# A minibinder against a Ppx/GppA phosphatase domain

A methionine sat among the acidic side chains of one target helix, offering a small greasy patch on a highly charged surface. That surface belonged to a Ppx/GppA phosphatase N-terminal domain-containing protein from Comamonadaceae, and facing it was an 89-residue minibinder.

The target sequence: MPTTAPAPLSADDAGALYAALQAGPLAGTPVTTLRIGSTQTTLASGDGPQARLLRSLPIGARATAALCFAQQPPTSAELEAAIARVEDAVMPVRALLPEASMLFTADAGIRQVALAAGLEAQPEMQLTLDAVERTFERLVAWTEGRLAGEDDLPQEPAFAATLLILRETMQHLGFSAVVVRSDAVV

The starting binder: MRTELEKALYPFQDSRPVRRASRLFRRAAFRLKDAKRRGEDTRELSREVLDKAANFAEEVLEYAEETGDPETARLIIKRAREKVRRVIR

This is the structural model for those sequences.
């Protein structure tokens, strides 16, 4: 076959963020990057200049909300169905990841989760799984009619789906925190 | 990093009822931990942890019967009892 120039890697922010991190002070460190898009969730992972894993999963914030959430707030059954769908997509990825890596994202939706969790807005925020869990409990309370009226949890279906996908990803893939970057590409 | 319970549960991961019961058990444990952190009354949340652990054990035993794997069920239930003791203490 004729020689071809390497195609530009994906327009996906996960791959671009991975490359940026491996071009900086974290070069050689195991790093995983995550983007929860509208229809796909993308992970890039590795410890070298090229990601060993670049994988798109068929789950996304808007698609999950559209497929699973008919009610506002979603019912508990709708939330359970969404969780099961996300688990099915995410659980097989664990075997493809290194034993441990740092998790990064530049995703605006995940930044919204960090702000809803009460983190101060900063260029780089550390969102722990504990904070994600506390935010998820507020979502569950909302689905059950128990959320306090003054609670400012975002009520958009895509927010609920982003939060759910993030929580299941961190839980099943073994991440205790995600570093949320909000530089120029957020 | 998977917990000892998560490791033990791996052979039963195909069962959606077991996964759901495991998720509810984890949620109850988290709520109890959170209430302790806030200095709130934990009696009702402790009851919920016990309730969800019992339901989890039931789903595990049903799946073990379906698949003919009582050894895996024994280990899972052992790890679940250990988790209950740590969380409730």
């Amino acid at each position: 076959m004729p020689t071809t120039a390497p195609a530009p890697l994906s327009a996906d922010d996960a791959g671009a963020l991975y490359a940026a991190l491996q071009a900086g002070p974290l070069a050689g460190t195991p790093v995983t990057t995550l983007r929860i898009g509208s229809t796909q969730t993308t992970l890039a992972s590795g410890d070298g200049p090229q990601a060993r894993l670049l994988r798109s999963l068929p789950i996304g914030a808007r698609a999950t909300a559209a497929l699973c959430f008919a009610q506002q707030p979603p019912t508990s059954a709708e939330l359970e169905a969404a969780i099961a769908r996300v688990e099915d997509a995410v659980m097989p990825v664990r075997a493809l990841l290194p034993e441990a890596s740092m998790l990064f994202t530049a995703d605006a939706g995940i930044r919204q989760v960090a702000l809803a969790a009460g983190l101060e807005a900063q260029p780089e925020m550390q969102l722990t799984l504990d904070a994600v869990e506390r935010t998820f409990e507020r979502l569950v309370a909302w689905t059950e009619g128990r959320l306090a009226g003054e609670d400012d949890l975002p009520q958009e279906p895509a927010f609920a789906a982003t939060l759910l996908i993030l929580r299941e990803t961190m839980q099943h893939l073994g991440f205790s925190a995600v570093v949320v970057r909000s530089d120029a590409v957020v | 990093m998977r917990t000892e319970l998560e490791k033990a549960l791996y052979p039963f991961q195909d069962s959606r009822p077991v996964r759901r019961a495991s998720r509810l058990f984890r949620r109850a444990a988290f709520r109890l931990k959170d209430a302790k952190r806030r200095g709130e009354d934990t009696r009702e949340l402790s009851r919920e942890v016990l309730d969800k652990a019992a339901n989890f054990a039931e789903e595990v035993l049903e799946y073990a019967e379906e698949t003919g794997d009582p050894e895996t069920a024994r280990l899972i239930i052992k790890r679940a009892r250990e988790k209950v003791r740590r969380v409730i203490r």

Every structure and every shift in binding that follows came from computation, and none was measured. Each candidate was made from the best design so far, which I will call the incumbent, and substitutions were always in the binder.

## The arginines of the second helix

The first candidate combined R to D at position 16 with R to M at position 27. Both arginines lay on the binder's second helix, R16 forming a salt bridge with target D88 and R27 another with target E137, close to target R146. Predicted affinity after these substitutions was sharply reduced, and no reliable bound pose emerged. An aspartate facing D88 would probably be repelled, though either change could have done the damage.

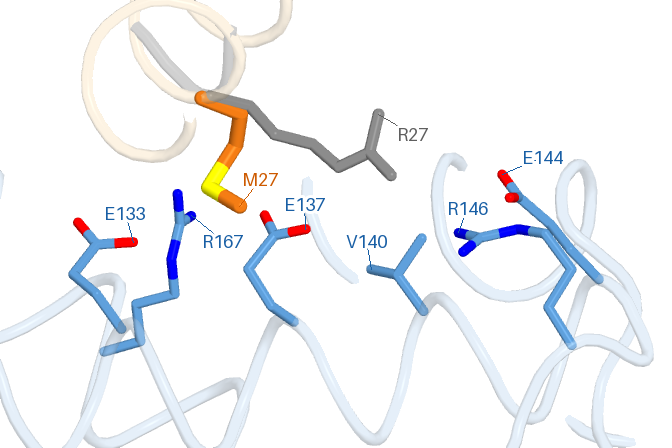
R to M at position 27, overlaid on the earlier pose, with the old side chain gray, the new one orange and target residues including E137 and R146 blue. Here and below, any dashes link polar atoms that lie close in one sampled model; only those that persist from model to model count as bonds in the text.

Next came R to L at position 23 with D to R at position 34. Binder R23 had bridged target E80 and E87 while resting against I83, and binder D34 had only grazed target R134. In this variant, the modelled bond with the target was weaker than in the incumbent. Its placement was uncertain, but losing two salt bridges and setting one arginine near another were both plausible costs.

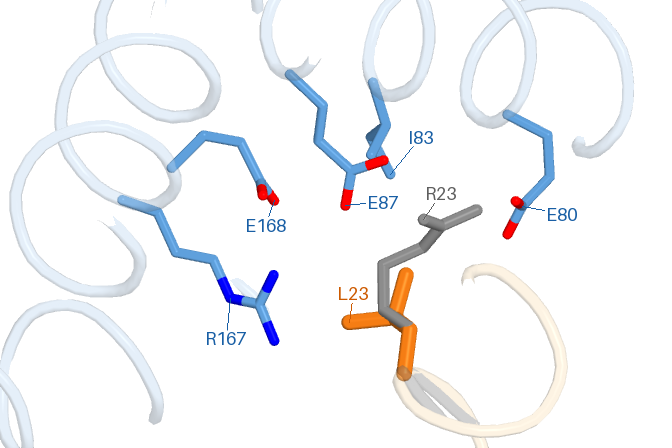
R to L at position 23, overlaid on the earlier pose beside target E80, I83 and E87.

R to M at position 23 replaced that same bridging arginine on its own. The methionine form was predicted to grip the target less tightly, again without a dependable pose. A long, flexible side chain apparently could not stand in for a positive charge between two glutamates.

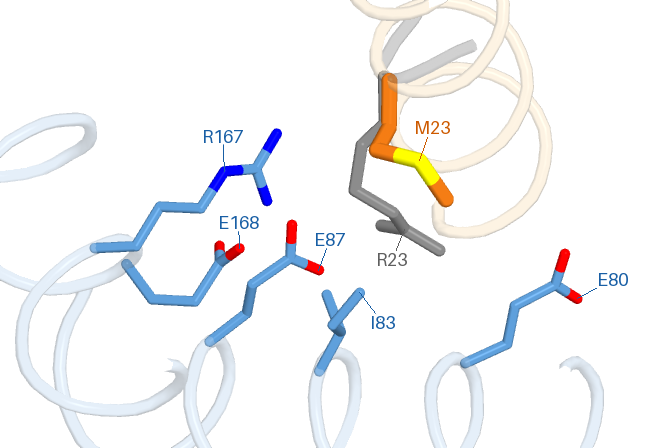
R to M at position 23, with target E80, I83 and E87.

Another candidate carried R to Q at position 16, R to H at position 20 and R to N at position 31. These arginines had respectively paired with target D88, paired with E80 and leaned on E137. Computed affinity fell steeply, and no convincing pose was found. Stripping so much positive charge from a helix facing acidic residues was the likely cause. The starting design remained the incumbent.

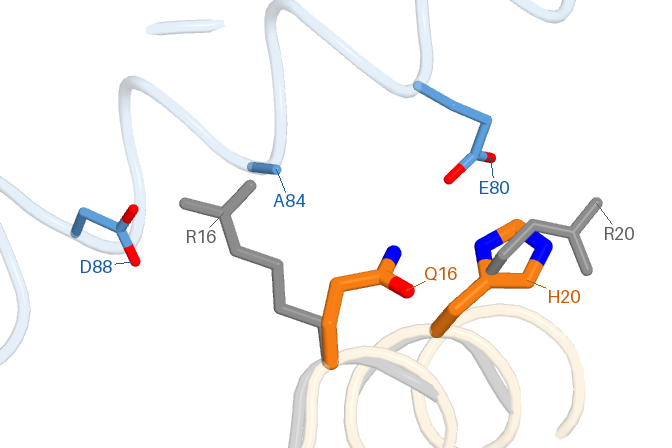
R to Q at position 16 and R to H at position 20, overlaid on the earlier pose beside target E80, A84 and D88.

## The N-terminal loop

Now consider R to F at position 2, in the binder's opening loop, where the arginine had sat near the like charge of target R94. In this variant, the predicted bond was far stronger than in the incumbent. The ring nestled against target R94, H172, L173 and G174, suggesting that the substitution both relieved repulsion and added packing. This candidate became the incumbent.

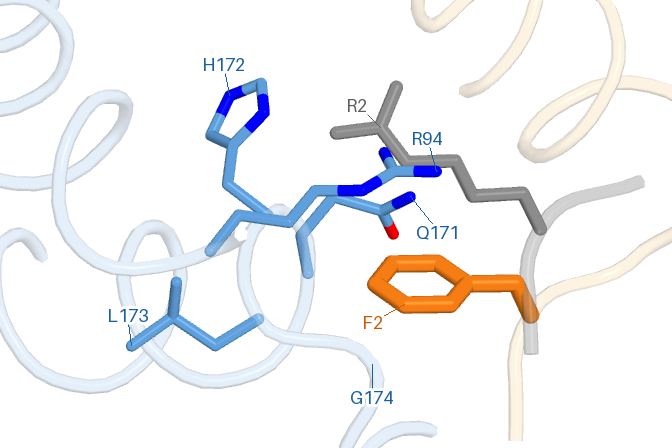
R to F at position 2, with target R94, H172, L173 and G174.

F to Q at position 2 then came with R to H at position 16 and R to N at position 27, replacing that ring and the partners of target D88 and E137. This form was expected to grip much less tightly, and it could not be placed with confidence. Both packing and charge pairing were probably lost, in shares that could not be separated.

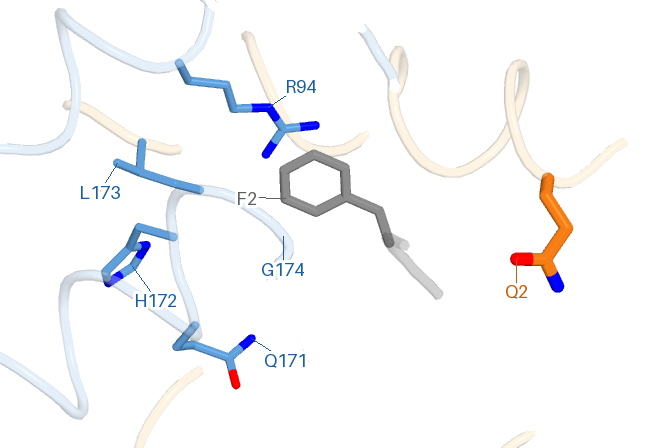
F to Q at position 2, overlaid on the earlier pose beside target R94, H172 and L173.

M to R at position 1 changed a residue whose backbone had hydrogen-bonded to that of target G174. Predicted affinity was essentially unchanged, so the incumbent stayed. The arginine still bonded to the G174 backbone and touched target A100, while binder R27 gained a salt bridge to target E144. A contact made through the backbone may have left the side chain fairly free to vary.

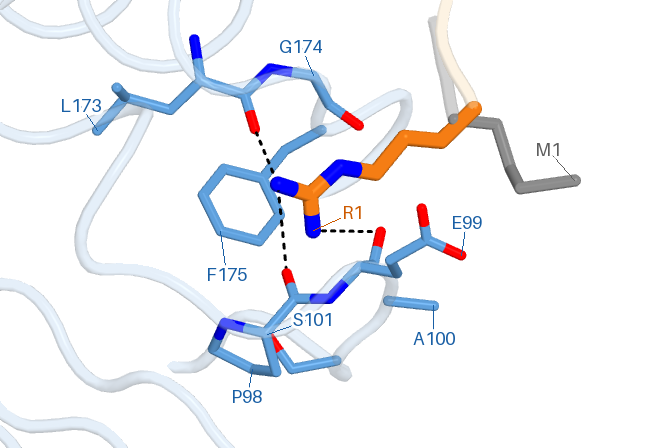
M to R at position 1, with target A100 and G174.

## The scaffold and the far end of the second helix

T to V at position 67 altered a third-helix residue that had no lasting contact with the target. The modelled bond was about as strong as in the incumbent. Valine also stayed clear of the target, which probably explained the indifference, and it was not kept.

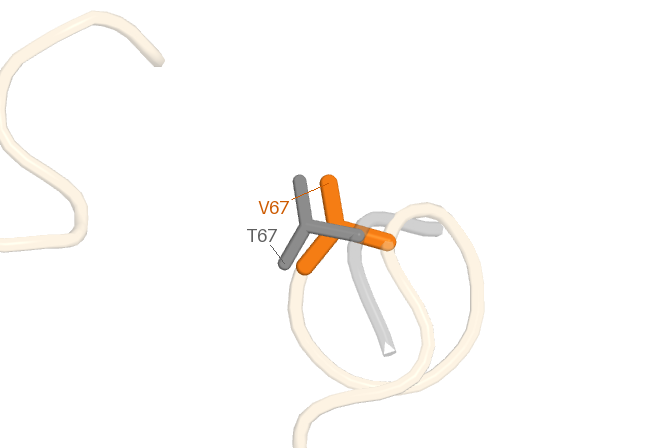
T to V at position 67, with no target residue near enough to draw.

The next candidate joined R to L at position 27, D to E at position 34 and V to I at position 87. Binder R27 had paired with target E137, D34 had brushed target R134, and V87, in the binder's fourth helix, had made no regular contact. This form was predicted to hold the target far less tightly, and its pose was unresolved. Loss of the E137 bridge was a reasonable suspect, although this candidate could not isolate it.

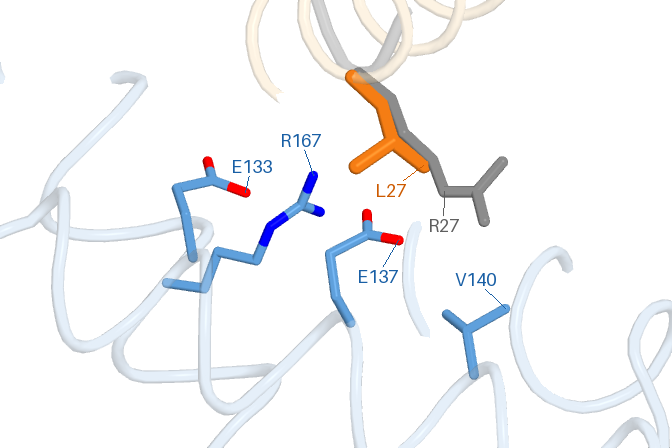
R to L at position 27, overlaid on the earlier pose beside target E133, E137 and V140.

D to E at position 34 was then made alone, lengthening the acid that had scarcely reached target R134. Computed affinity improved. The glutamate lay against R134 and formed a salt bridge with it, presumably thanks to its extra methylene, and binder R26 no longer sat close to target R167. E34 was carried forward. Notice that its companions in the previous candidate had masked a useful substitution.

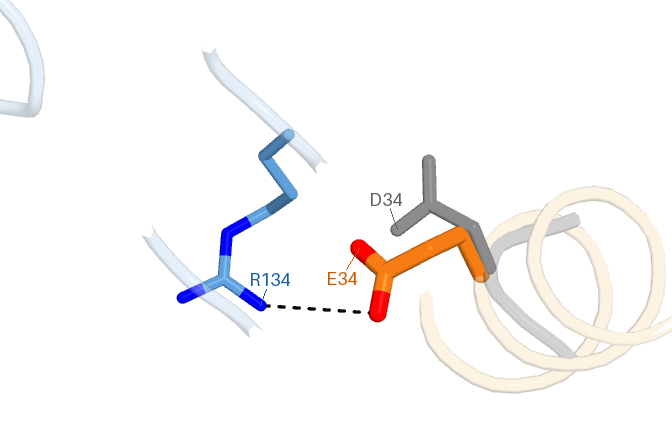
D to E at position 34, with target R134.

## Around target D88 and M91

R to N at position 16 exchanged only the arginine paired with target D88. In this variant, the predicted bond was far weaker than in the incumbent, and no trustworthy pose remained. Short, neutral asparagine could not supply a salt bridge. That reading also fitted the candidates with aspartate, glutamine or histidine here, all of which had fared very poorly.

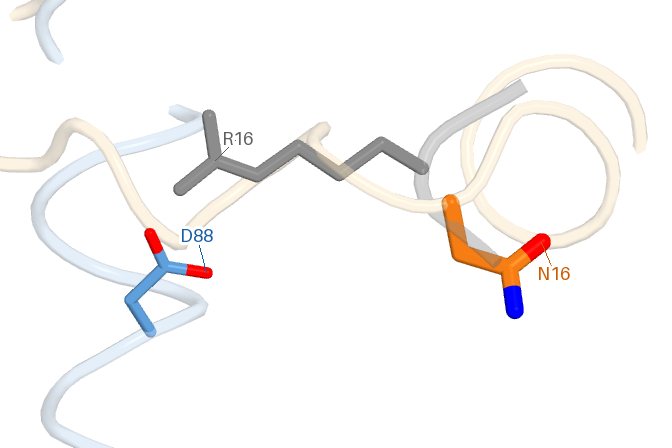
R to N at position 16, overlaid on the earlier pose beside target D88.

Q to D at position 13 changed a first-helix residue that had rested on target M91, the methionine we began with. The aspartate form was expected to grip about as tightly, and it was not adopted. It still touched M91 and added a salt bridge to target R94. Perhaps the cost of drawing a charge out of water offset the new pairing.

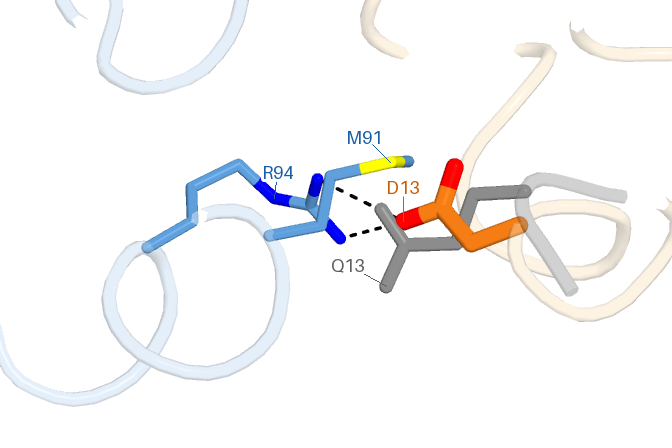
Q to D at position 13, with target M91 and R94.

## Along and behind the second helix

K to R at position 33 arrived with F to L at position 56, in the second and third helices. Neither old residue had consistently touched the target. Predicted affinity after the pair improved, and both entered the incumbent. Neither new residue made a persistent contact in this candidate, so the contacts did not explain the gain.

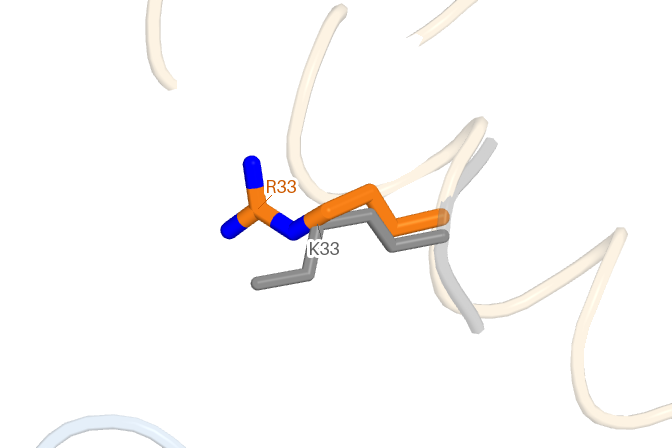
K to R at position 33, with no target residue near enough to draw.

R to K at position 23 was paired with R to F at position 26. Binder R23 had spanned target E80 and E87, and binder R26 had lain against target Q171. Here the modelled bond was weaker than in the incumbent. Lysine kept target I83 and E87 and reached E168 and Q171, but it lost E80 and approached the positive R167. Phenylalanine found no stable partner, and binder E6 lost its hydrogen bond to target Q171. Either substitution could have been responsible.

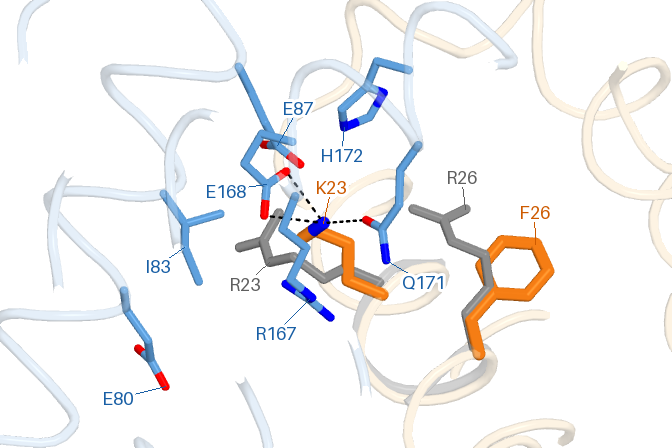
R to K at position 23 and R to F at position 26, with target E80, E87, R167, E168 and Q171.

## Around target G174

One candidate brought together M to R at position 1, Q to M at position 13 and P to L at position 70. Binder M1 had bonded to the backbone of target G174, Q13 had touched target M91, and P70, in the binder's fourth helix, had lacked any lasting contact. This form was predicted to grip more tightly and became the incumbent.

The G174 and M91 contacts persisted, and binder R26 gained a salt bridge to target E168. Binder R19 traded its bridge to target E87 for simple packing, and binder F30 lost touch with target E137. Methionine may have suited the greasy M91, or removing proline may have steadied the helix. The position 1 substitution had been neutral alone, but the other two were never isolated.

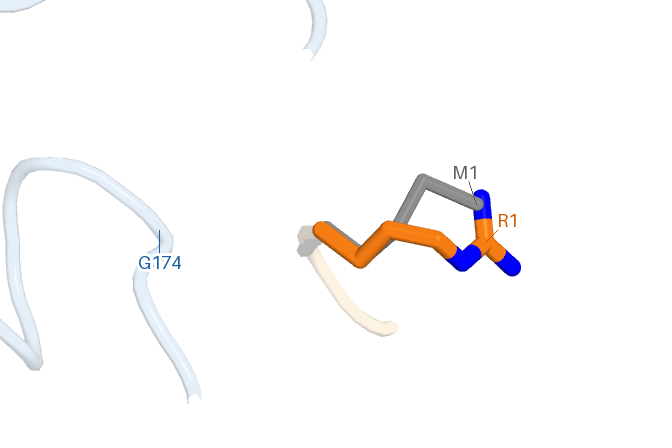
M to R at position 1, with target G174.

F to Y at position 2 added a hydroxyl to the ring lying against target R94, H172, L173 and G174. Computed affinity was about the same, and phenylalanine stayed. Tyrosine kept the packing and hydrogen-bonded to the backbone of the last three residues, while binder R1 picked up contacts with target P98 and E99. The ring seemed to provide the benefit, with the added bonds perhaps only replacing bonds to water.

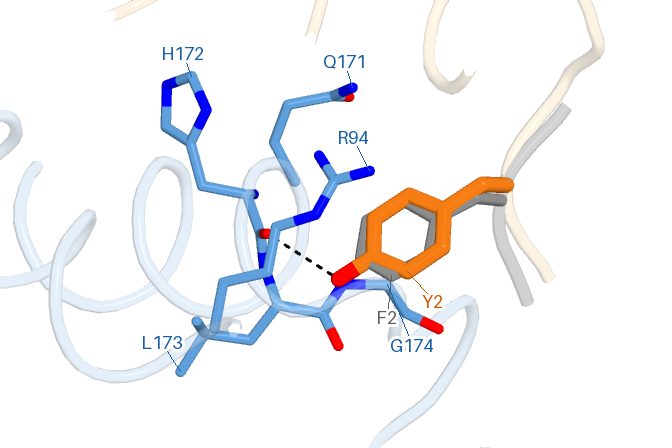
F to Y at position 2, with target R94, H172, L173 and G174.

## The interface as a whole

The best design carried R1, F2, M13, R33, E34, L56 and L70 as its changes, and it was predicted to bind far better than the start.

Its sequence: RFTELEKALYPFMDSRPVRRASRLFRRAAFRLREAKRRGEDTRELSREVLDKAANLAEEVLEYAEETGDLETARLIIKRAREKVRRVIR

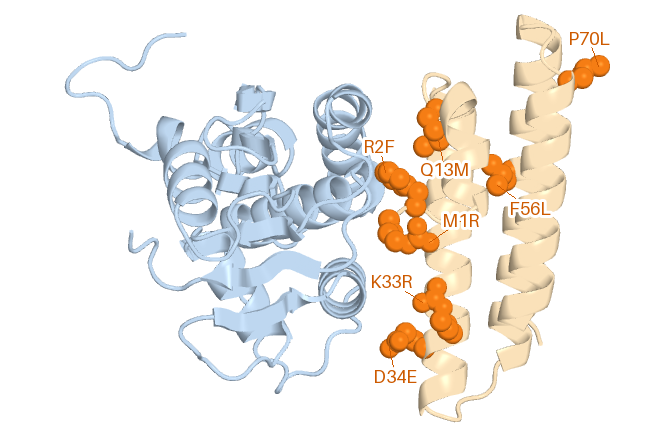
The whole final complex, with the target pale blue, the binder pale orange and the side chains that differ from the start as orange spheres.

So what did this target want? The predictions favored a positive second helix across its acidic center, above all arginine at binder position 16 for target D88 and at position 23 for target E80 and E87. Arginine at position 27, facing target E137, also looked worth keeping, although it was only ever replaced alongside other residues. In the final model, binder R19, R26, R31 and R33 added bridges to target D88, E168, E137 and D130, respectively, and binder F30, never varied, lay across target D130, E133 and R134.

At the edges, where the target presented arginines of its own, the predictions favored an aromatic ring at binder position 2 beside target R94 and a glutamate at position 34 long enough to reach target R134. Binder positions 1 and 13 were more tolerant. The predictions argued against neutral or acidic replacements for the central arginines, against a positive charge at position 2, and against assuming that an extra polar contact would make a better design.